Side-chain substitutions in a minibinder against a helix-turn-helix DNA binding domain protein

This site on the helix-turn-helix DNA binding domain protein from Omegavirus mixes aromatic and aliphatic side chains with acidic ones. A binder has to cover the nonpolar groups while leaving the nearby carboxylates either solvated or paired with polar partners. All structures and binding effects described here are computed predictions, not measurements.

Target sequence: MRNTALLNEVMQFILDYPEAHSQGAWWNAERETSCYGMLTCYLMGHDLLPGYTTLVRDYDGYTVPARDMAAKLLGLNGHEADTLFHGGNTVDELQRMVADLVAGKPLGSATSYWQKTGH

Starting 73-residue minibinder: DEALDELYRKYPNRRMIMYLLLALRQYFRSKSKNIEAIYKKFKFTPLEKEVFEELVQIFDEEGINIETYRLRV

Here is the predicted structure of the unmutated complex.
Amino acid sequence: MRNTALLNEVMQFILDYPEAHSQGAWWNAERETSCYGMLTCYLMGHDLLPGYTTLVRDYDGYTVPARDMAAKLLGLNGHEADTLFHGGNTVDELQRMVADLVAGKPLGSATSYWQKTGH
Amino acid sequence: DEALDELYRKYPNRRMIMYLLLALRQYFRSKSKNIEAIYKKFKFTPLEKEVFEELVQIFDEEGINIETYRLRV
């Protein structure tokens, strides 16, 4: 089941604090920015393991991919996660994807959103 | 914990609190604990600076682990 509250909270955080967001990397060490998926993990208390760029520790202490943790927290399937977390998404495209997810709509491919925005 | 609850009642802007918690994680992970560098990097308003300093004090005094701390959604 989609976590619409969290989907909206992460989206609104990006809109309020764009300095914390860059979609091109799960973690950008120089800018200290994160994509939508990593921000989901971070705000829920999961951070990257030292020396890794895409691995976090779950609440039981097991190492899991940050992508899988974020998808679980948001209640997304693999296709939805791949689309929403895609490094090529602009903030406008993220907003459209989140709106569709929150409305209970099927999420199309990332390229379908990119075509609508003139990416 | 009771101090954090009181802080969140005083400053109910959830998105500001989430932003400050991101900054707080970076602060506690830094070896230098250079709070002025955090202010510059995150471009805090005067209010954000004030609330951030309260967060630092509470987490330090209460021994709250920022790595496992979870703001309820």
């Amino acid at each position: 089941m989609r976590n619409t509250a969290l989907l909206n909270e992460v989206m609104q955080f990006i809109l309020d604090y764009p300095e914390a967001h860059s979609q091109g990397a799960w973690w950008n060490a120089e800018r200290e920015t994160s994509c939508y998926g990593m921000l989901t993990c971070y705000l829920m208390g999961h951070d990257l393991l030292p020396g890794y760029t895409t691995l976090v520790r779950d609440y039981d202490g097991y190492t899991v991919p940050a992508r899988d943790m974020a998808a679980k927290l948001l209640g997304l399937n693999g296709h939805e996660a791949d689309t929403l977390f895609h490094g090529g998404n602009t903030v406008d495209e993220l907003q459209r994807m989140v709106a569709d997810l929150v409305a209970g709509k099927p999420l199309g491919s990332a390229t379908s959103y990119w075509q609508k925005t003139g990416h | 914990d009771e101090a954090l609850d009181e802080l969140y009642r005083k400053y109910p802007n959830r998105r500001m609190i989430m932003y400050l918690l991101l900054a707080l994680r970076q602060y506690f992970r830094s070896k230098s604990k250079n709070i002025e560098a955090i202010y510059k990097k995150f471009k805090f308003t005067p209010l954000e600076k004030e609330v951030f300093e309260e967060l630092v004090q509470i987490f330090d005094e209460e021994g709250i682990n920022i790595e496992t701390y979870r703001l309820r959604v």

Each design is made from, and compared with, the parent sequence, meaning the best design up to that point. Target residues are labelled as such, and all others belong to the binder.

The first design carries R15Y and M18W in helix 2 and is predicted to bind less strongly than the parent sequence. In the parent, R15 forms a salt bridge with target D16 and lies against target Q12 and F13, while M18 touches target F13 and L43. The variant cannot be placed reliably, and either lost charge or added bulk could be responsible.

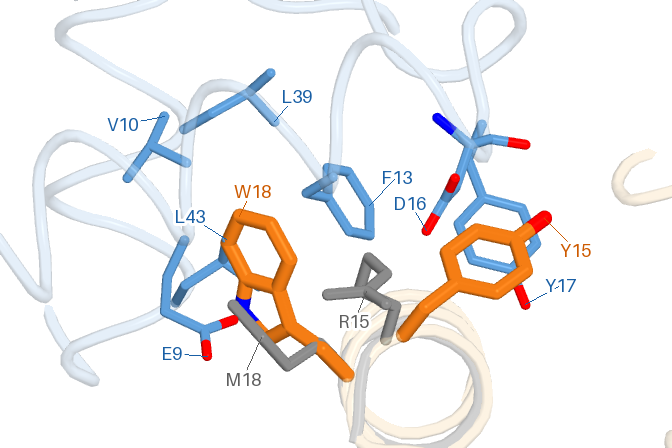
R15Y and M18W overlaid on the parent pose near target E9, F13, D16 and L43, with old side chains gray, new ones orange and target residues blue. Here and below, any dashes link polar atoms that lie close in one sampled model; some don't hold up in repeat predictions, and the text doesn't count them.

Per the model, Y19Q probably lowers affinity. Y19, in helix 2, rests against the rings of target F13 and Y17, whereas the glutamine variant has no dependable pose. A flexible amide is plausibly a poor substitute for a broad aromatic face.

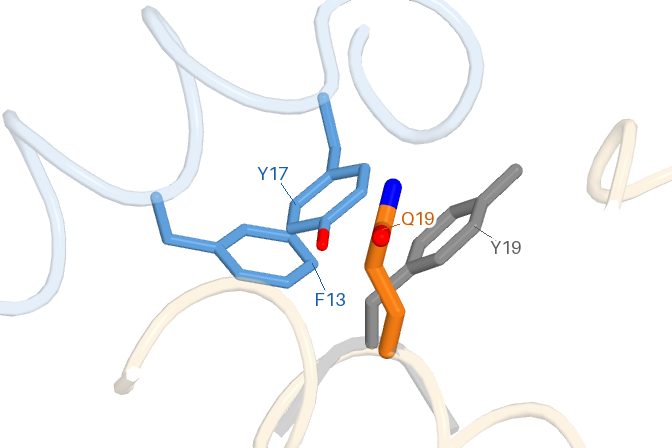
Y19Q overlaid on the parent pose beside target F13 and Y17.

Y19V with Q26N is expected to make the binder inferior to the parent sequence. Valine removes the same ring, and asparagine shortens a helix 2 side chain that touches and hydrogen-bonds to target E32. No binding mode is resolved, but both replacements may fall short of their partners.

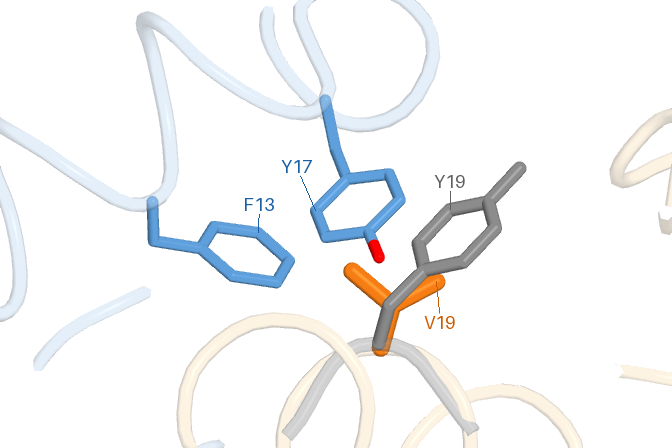
Y19V overlaid on the parent pose beside target F13 and Y17.

The Y19I design is also predicted to bind less strongly, and its placement is uncertain. Because isoleucine is nonpolar, the result suggests that hydrophobicity alone does not satisfy target F13 and Y17, and that the shape or reach of tyrosine matters.

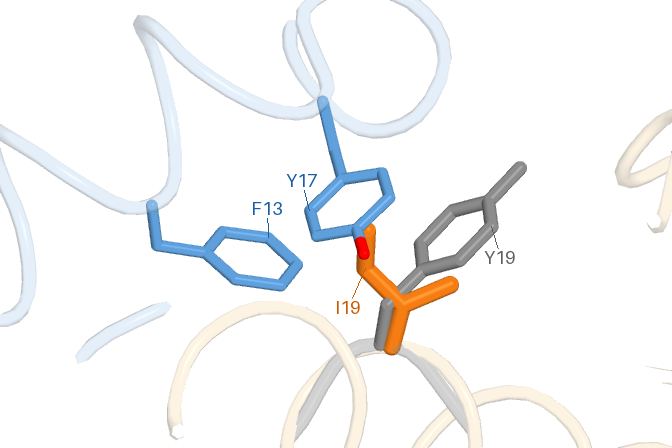
Y19I overlaid on the parent pose beside target F13 and Y17.

M16W probably reduces affinity, according to the model. M16, in helix 2, only grazes target Y17, and the tryptophan variant yields no trustworthy complex. The indole may be too bulky here, although the contacts do not establish this.

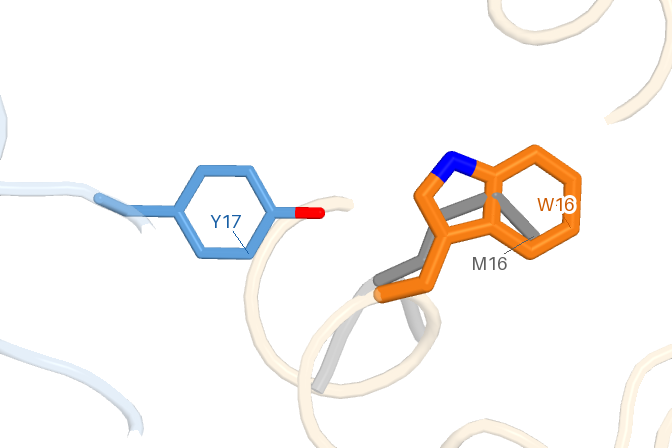
M16W overlaid on the parent pose next to target Y17.

In predicted binding, Y19I with K41Y is inferior to the parent sequence. K41Y removes a salt bridge from helix 3 to target E32, and the new contacts cannot be assigned. Since Y19I is unfavorable alone, the separate effect of K41Y is unknown.

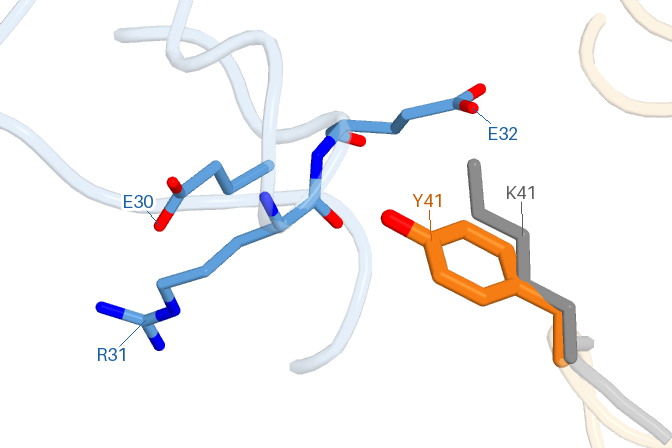
K41Y overlaid on the parent pose near target E30, R31 and E32.

The L21G design is predicted to bind far more strongly than the parent sequence. Leucine and glycine alike only brush target Y42 from helix 2, and the differences appear elsewhere. Y19 gains contact with target A20, L22 reaches target E32, and K41 hydrogen-bonds to the backbone of target E30, while R25 loses its salt bridge to target D47. Removing the side chain may let the helix settle differently in this particular sequence. L21G is carried forward.

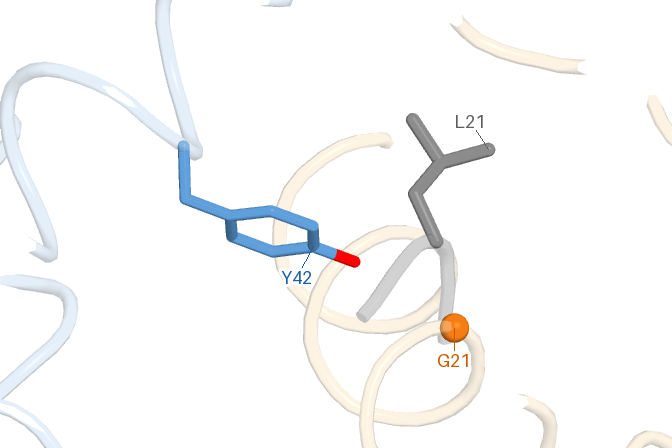
L21G beside target Y42.

Per the model, M18A, R29N and E48Q together probably lower affinity. A18 keeps a backbone hydrogen bond to target Y42 but loses methionine's packing against target Y42 and L43. N29 gives up a marginal contact with target P50, and position 48, in helix 4, stays at the fringe of target Y17. Y19 also shifts from target A20 to target E19. No single change clearly explains the loss.

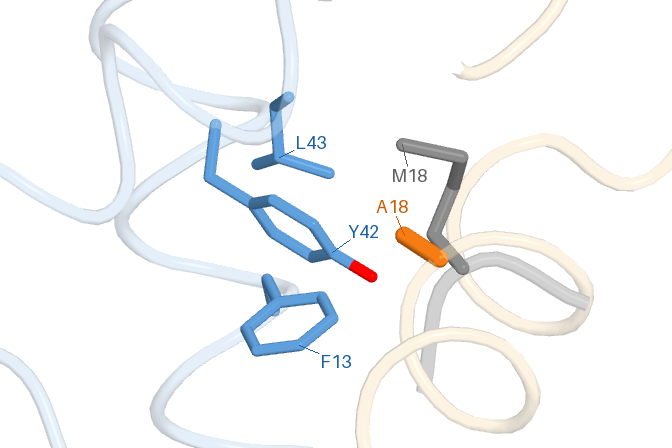
M18A with target F13, Y42 and L43.

R29G, F42D and E67Q are expected to leave the binder far inferior to the parent sequence. R29 and loop residue E67 make only glancing contacts, but F42, in helix 3, lies against target E32. The variant has no reliable pose, though an aspartate there could plausibly repel that glutamate.

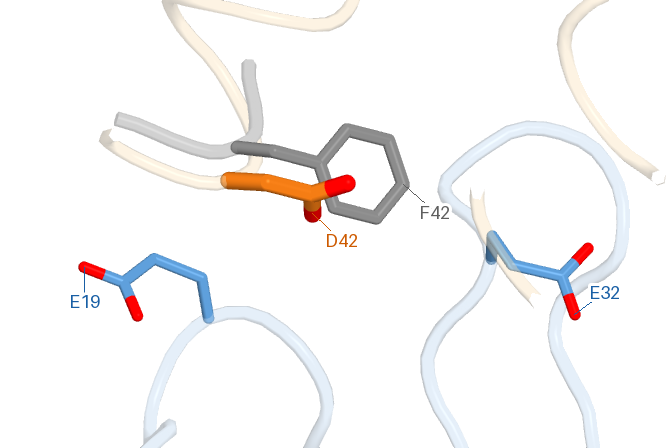
F42D overlaid on the parent pose with target E19 and E32.

The design with R29K and F42V is predicted to bind far less strongly, again without a defined pose. Lysine preserves the charge near target P50, whereas valine removes the ring that meets target E32. Loss of F42 is thus a reasonable suspect, although both designs that replace it also alter R29.

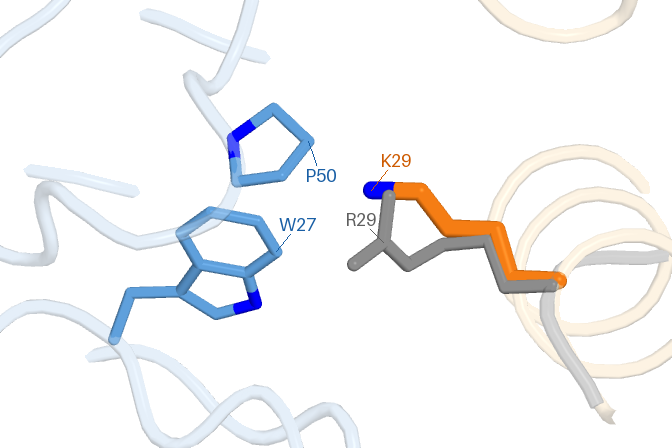
R29K overlaid on the parent pose near target W27 and P50.

M18E with L71M probably causes a large drop in modelled affinity. E18 retains the backbone hydrogen bond to target Y42 and contact with target L43, but brings a negative charge close to target E9. Loop residue M71 just reaches target Y42, where leucine has no persistent contact. Charge repulsion is the likelier explanation.

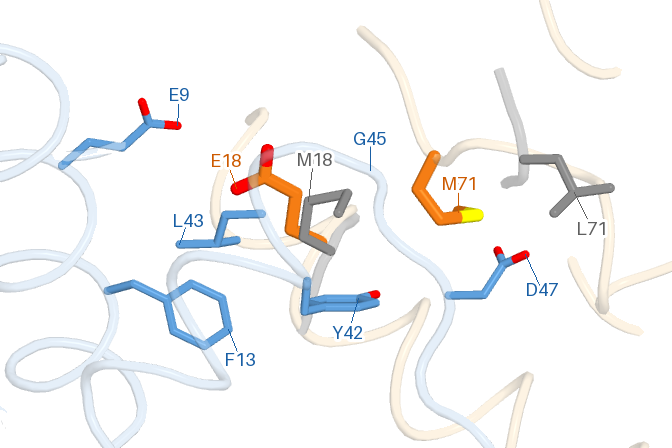
M18E and L71M with target E9, F13, Y42, L43 and D47.

In computed binding, G21A with K43L is far inferior to the parent sequence. Alanine adds a methyl group near target Y42, and leucine replaces a loop lysine that lies against target E19. Losing a cation beside that carboxylate may be costly, but the complex is poorly defined and the effects cannot be separated.

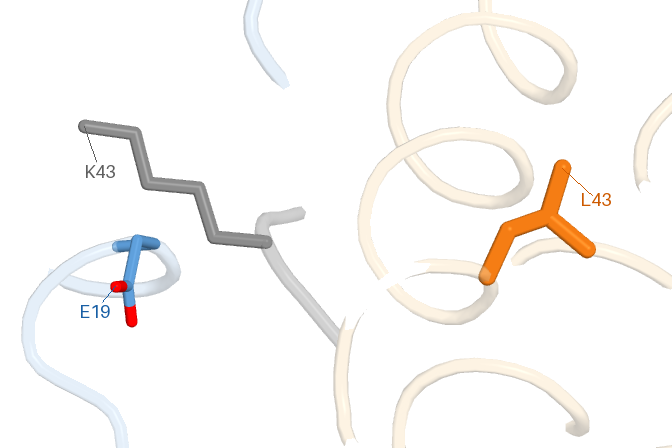
K43L overlaid on the parent pose beside target E19.

The design combining L22R, R25D and E67R is predicted to bind far less strongly. In the parent, L22 sits against target F13, E32 and Y42, R25 pairs with target E32, and E67 is peripheral. No credible pose emerges. Putting a charge among aromatic rings and reversing one in a salt bridge could each be damaging.

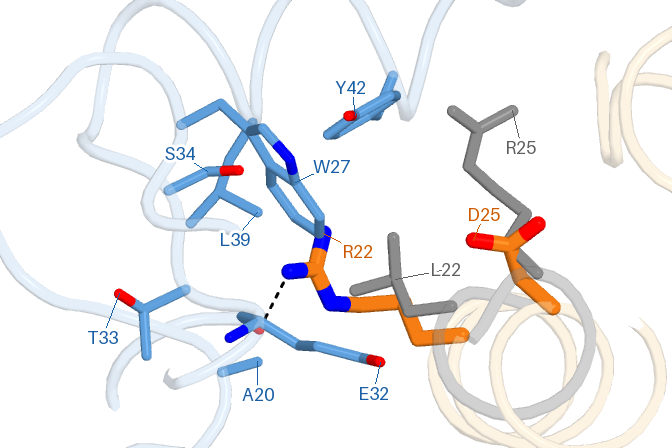
L22R and R25D with target W27, E32, L39 and Y42.

Per the model, M18G with Q57K probably boosts affinity. G18 gives up packing against target Y42 and L43 but keeps the backbone hydrogen bond to target Y42. Position 57, in helix 4, has no lasting target contact before or after. R15 now lies against target E9, and loop residue R70 gains hydrogen bonds to the backbone of target R57 and D58, although L22 leaves target F13. Glycine may permit a fit that larger residues do not, but a contribution from K57, which adds positive charge against an acidic target, cannot be excluded. Both substitutions enter the parent sequence.

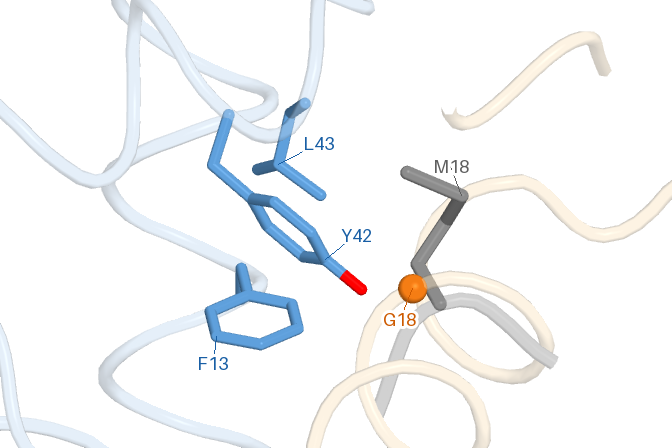
M18G with target F13, Y42 and L43.

R14H with E67F is expected to make the binder far inferior to this parent. R14, in helix 2, forms a salt bridge with target E9 and touches target L43, whereas the shorter, mostly neutral histidine holds no stable contact. F67 only skims target D47, and Q26 and R70 lose hydrogen bonds to the backbone of target E30 and G45, respectively. The missing arginine may account for part of the decline.

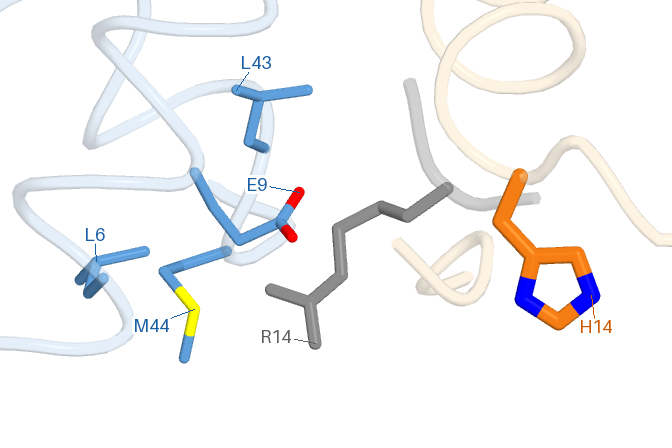
R14H with target L6, E9, L43 and M44.

The L22N design is predicted to bind far less strongly than the parent sequence. L22 fits against target E32 and Y42 and makes a backbone hydrogen bond to the latter, while the variant cannot be positioned with confidence. Asparagine is similarly branched but polar, so this single substitution points to a need for nonpolar packing.

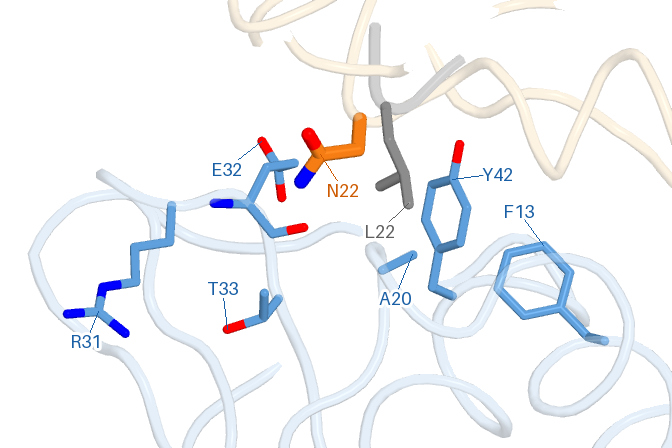
L22N overlaid on the parent pose near target F13, A20, E32 and Y42.

Y19F, L22Q and Q26L together probably lower modelled affinity by a wide margin. F19 still meets target F13, Y17 and A20 but, lacking the hydroxyl, loses the hydrogen bond to target E19. Q22 keeps leucine's contacts with a more polar group, and L26 loses hydrogen bonds to the backbone of target A29 and E30. K41 also comes close to the like-charged target R31. Any of these changes could contribute.

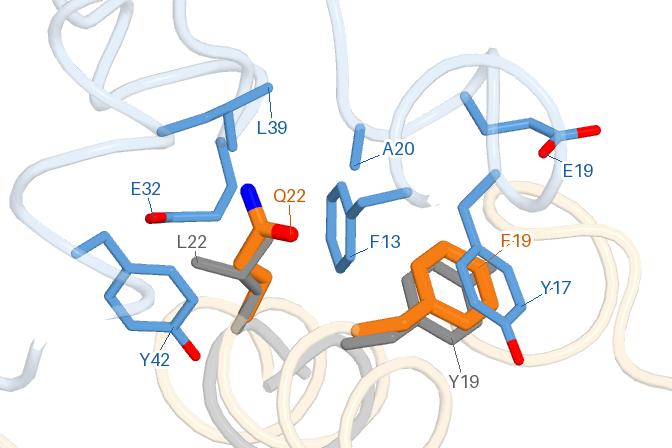
Y19F and L22Q with target F13, Y17, E19, A20, E32 and Y42.

In predicted binding, G21L, Q26S and F44L make the binder superior to the parent sequence. S26 hydrogen-bonds to target E32 in place of glutamine's bonds to the backbone of target A29 and E30. The restored L21 only brushes target Y42, and loop position 44 stays out of steady contact. R15 gains packing against target D16 and Y17, while L22 trades target E32 for target F13 and loses its backbone hydrogen bond. No substitution can be credited alone, but glycine at 21 is evidently dispensable in this setting. All three are carried forward.

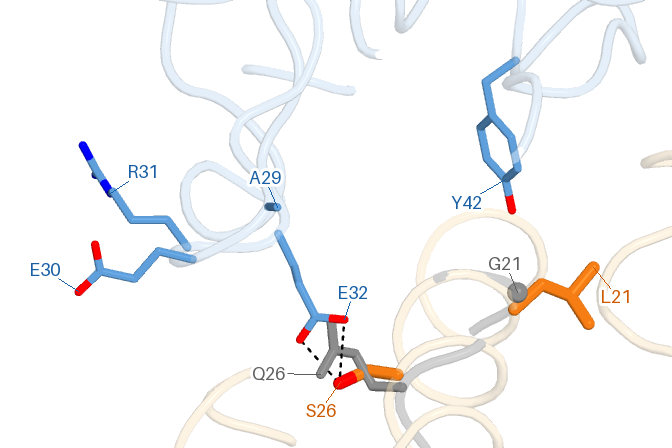
Q26S and G21L with target A29, E30, R31, E32 and Y42.

The design with S26R and E54K is predicted to bind less strongly than the parent sequence. R26 forms a salt bridge with target E32 and a hydrogen bond to the backbone of target E30, while position 54, in helix 4, remains off the interface. These local gains do not explain the result. The cost may lie elsewhere, since R15 loses packing against target D16 and Y17, and L22 leaves target F13.

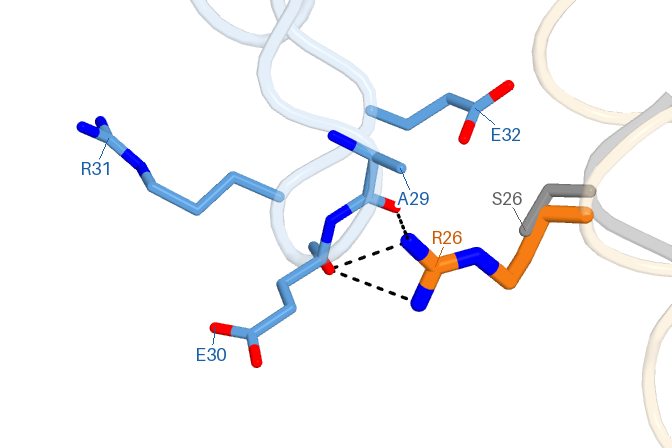
S26R with target A29, E30, R31 and E32.

The best design overall therefore differs from the start by M18G, Q26S, F44L and Q57K. It is predicted to bind far more strongly than the starting design, and its interface is modelled with confidence.

Final sequence: DEALDELYRKYPNRRMIGYLLLALRSYFRSKSKNIEAIYKKFKLTPLEKEVFEELVKIFDEEGINIETYRLRV

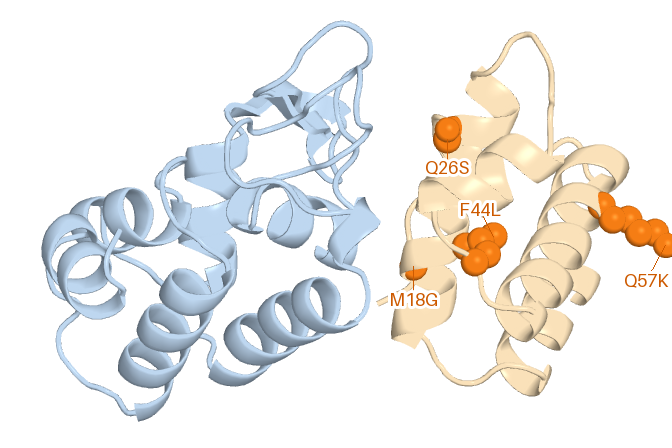
The final complex, with the target pale blue, the binder pale orange and side chains that differ from the start as orange spheres.

The predictions favor a binder whose helix 2 covers the target's aromatic patch, with tyrosine at 19 against target F13, Y17 and A20, and leucine at 22 against target F13 and Y42. Single substitutions support both choices. Glycine at 18, whose backbone bonds to target Y42, and a small polar serine at 26, bonded to target E32, are favored in combination with other changes. Whether position 21 is better as glycine or leucine appears to depend on the surrounding sequence.

Around this core, the favored model pairs basic side chains with the target's acids: R15 with target E9 and D16, K41 with target E32, K43 with target E19, and R70 with target D47. Nonpolar L71 and V73 extend the packing over target Y42, L43 and M44. The predictions disfavor aliphatic or amide replacements for Y19, polar residues at 22 and tryptophan at 16. With less certainty, because the substitutions come in groups, they also argue against placing carboxylates near target E9 or E32 and against giving up R14, F42 or the basic residues around the rim.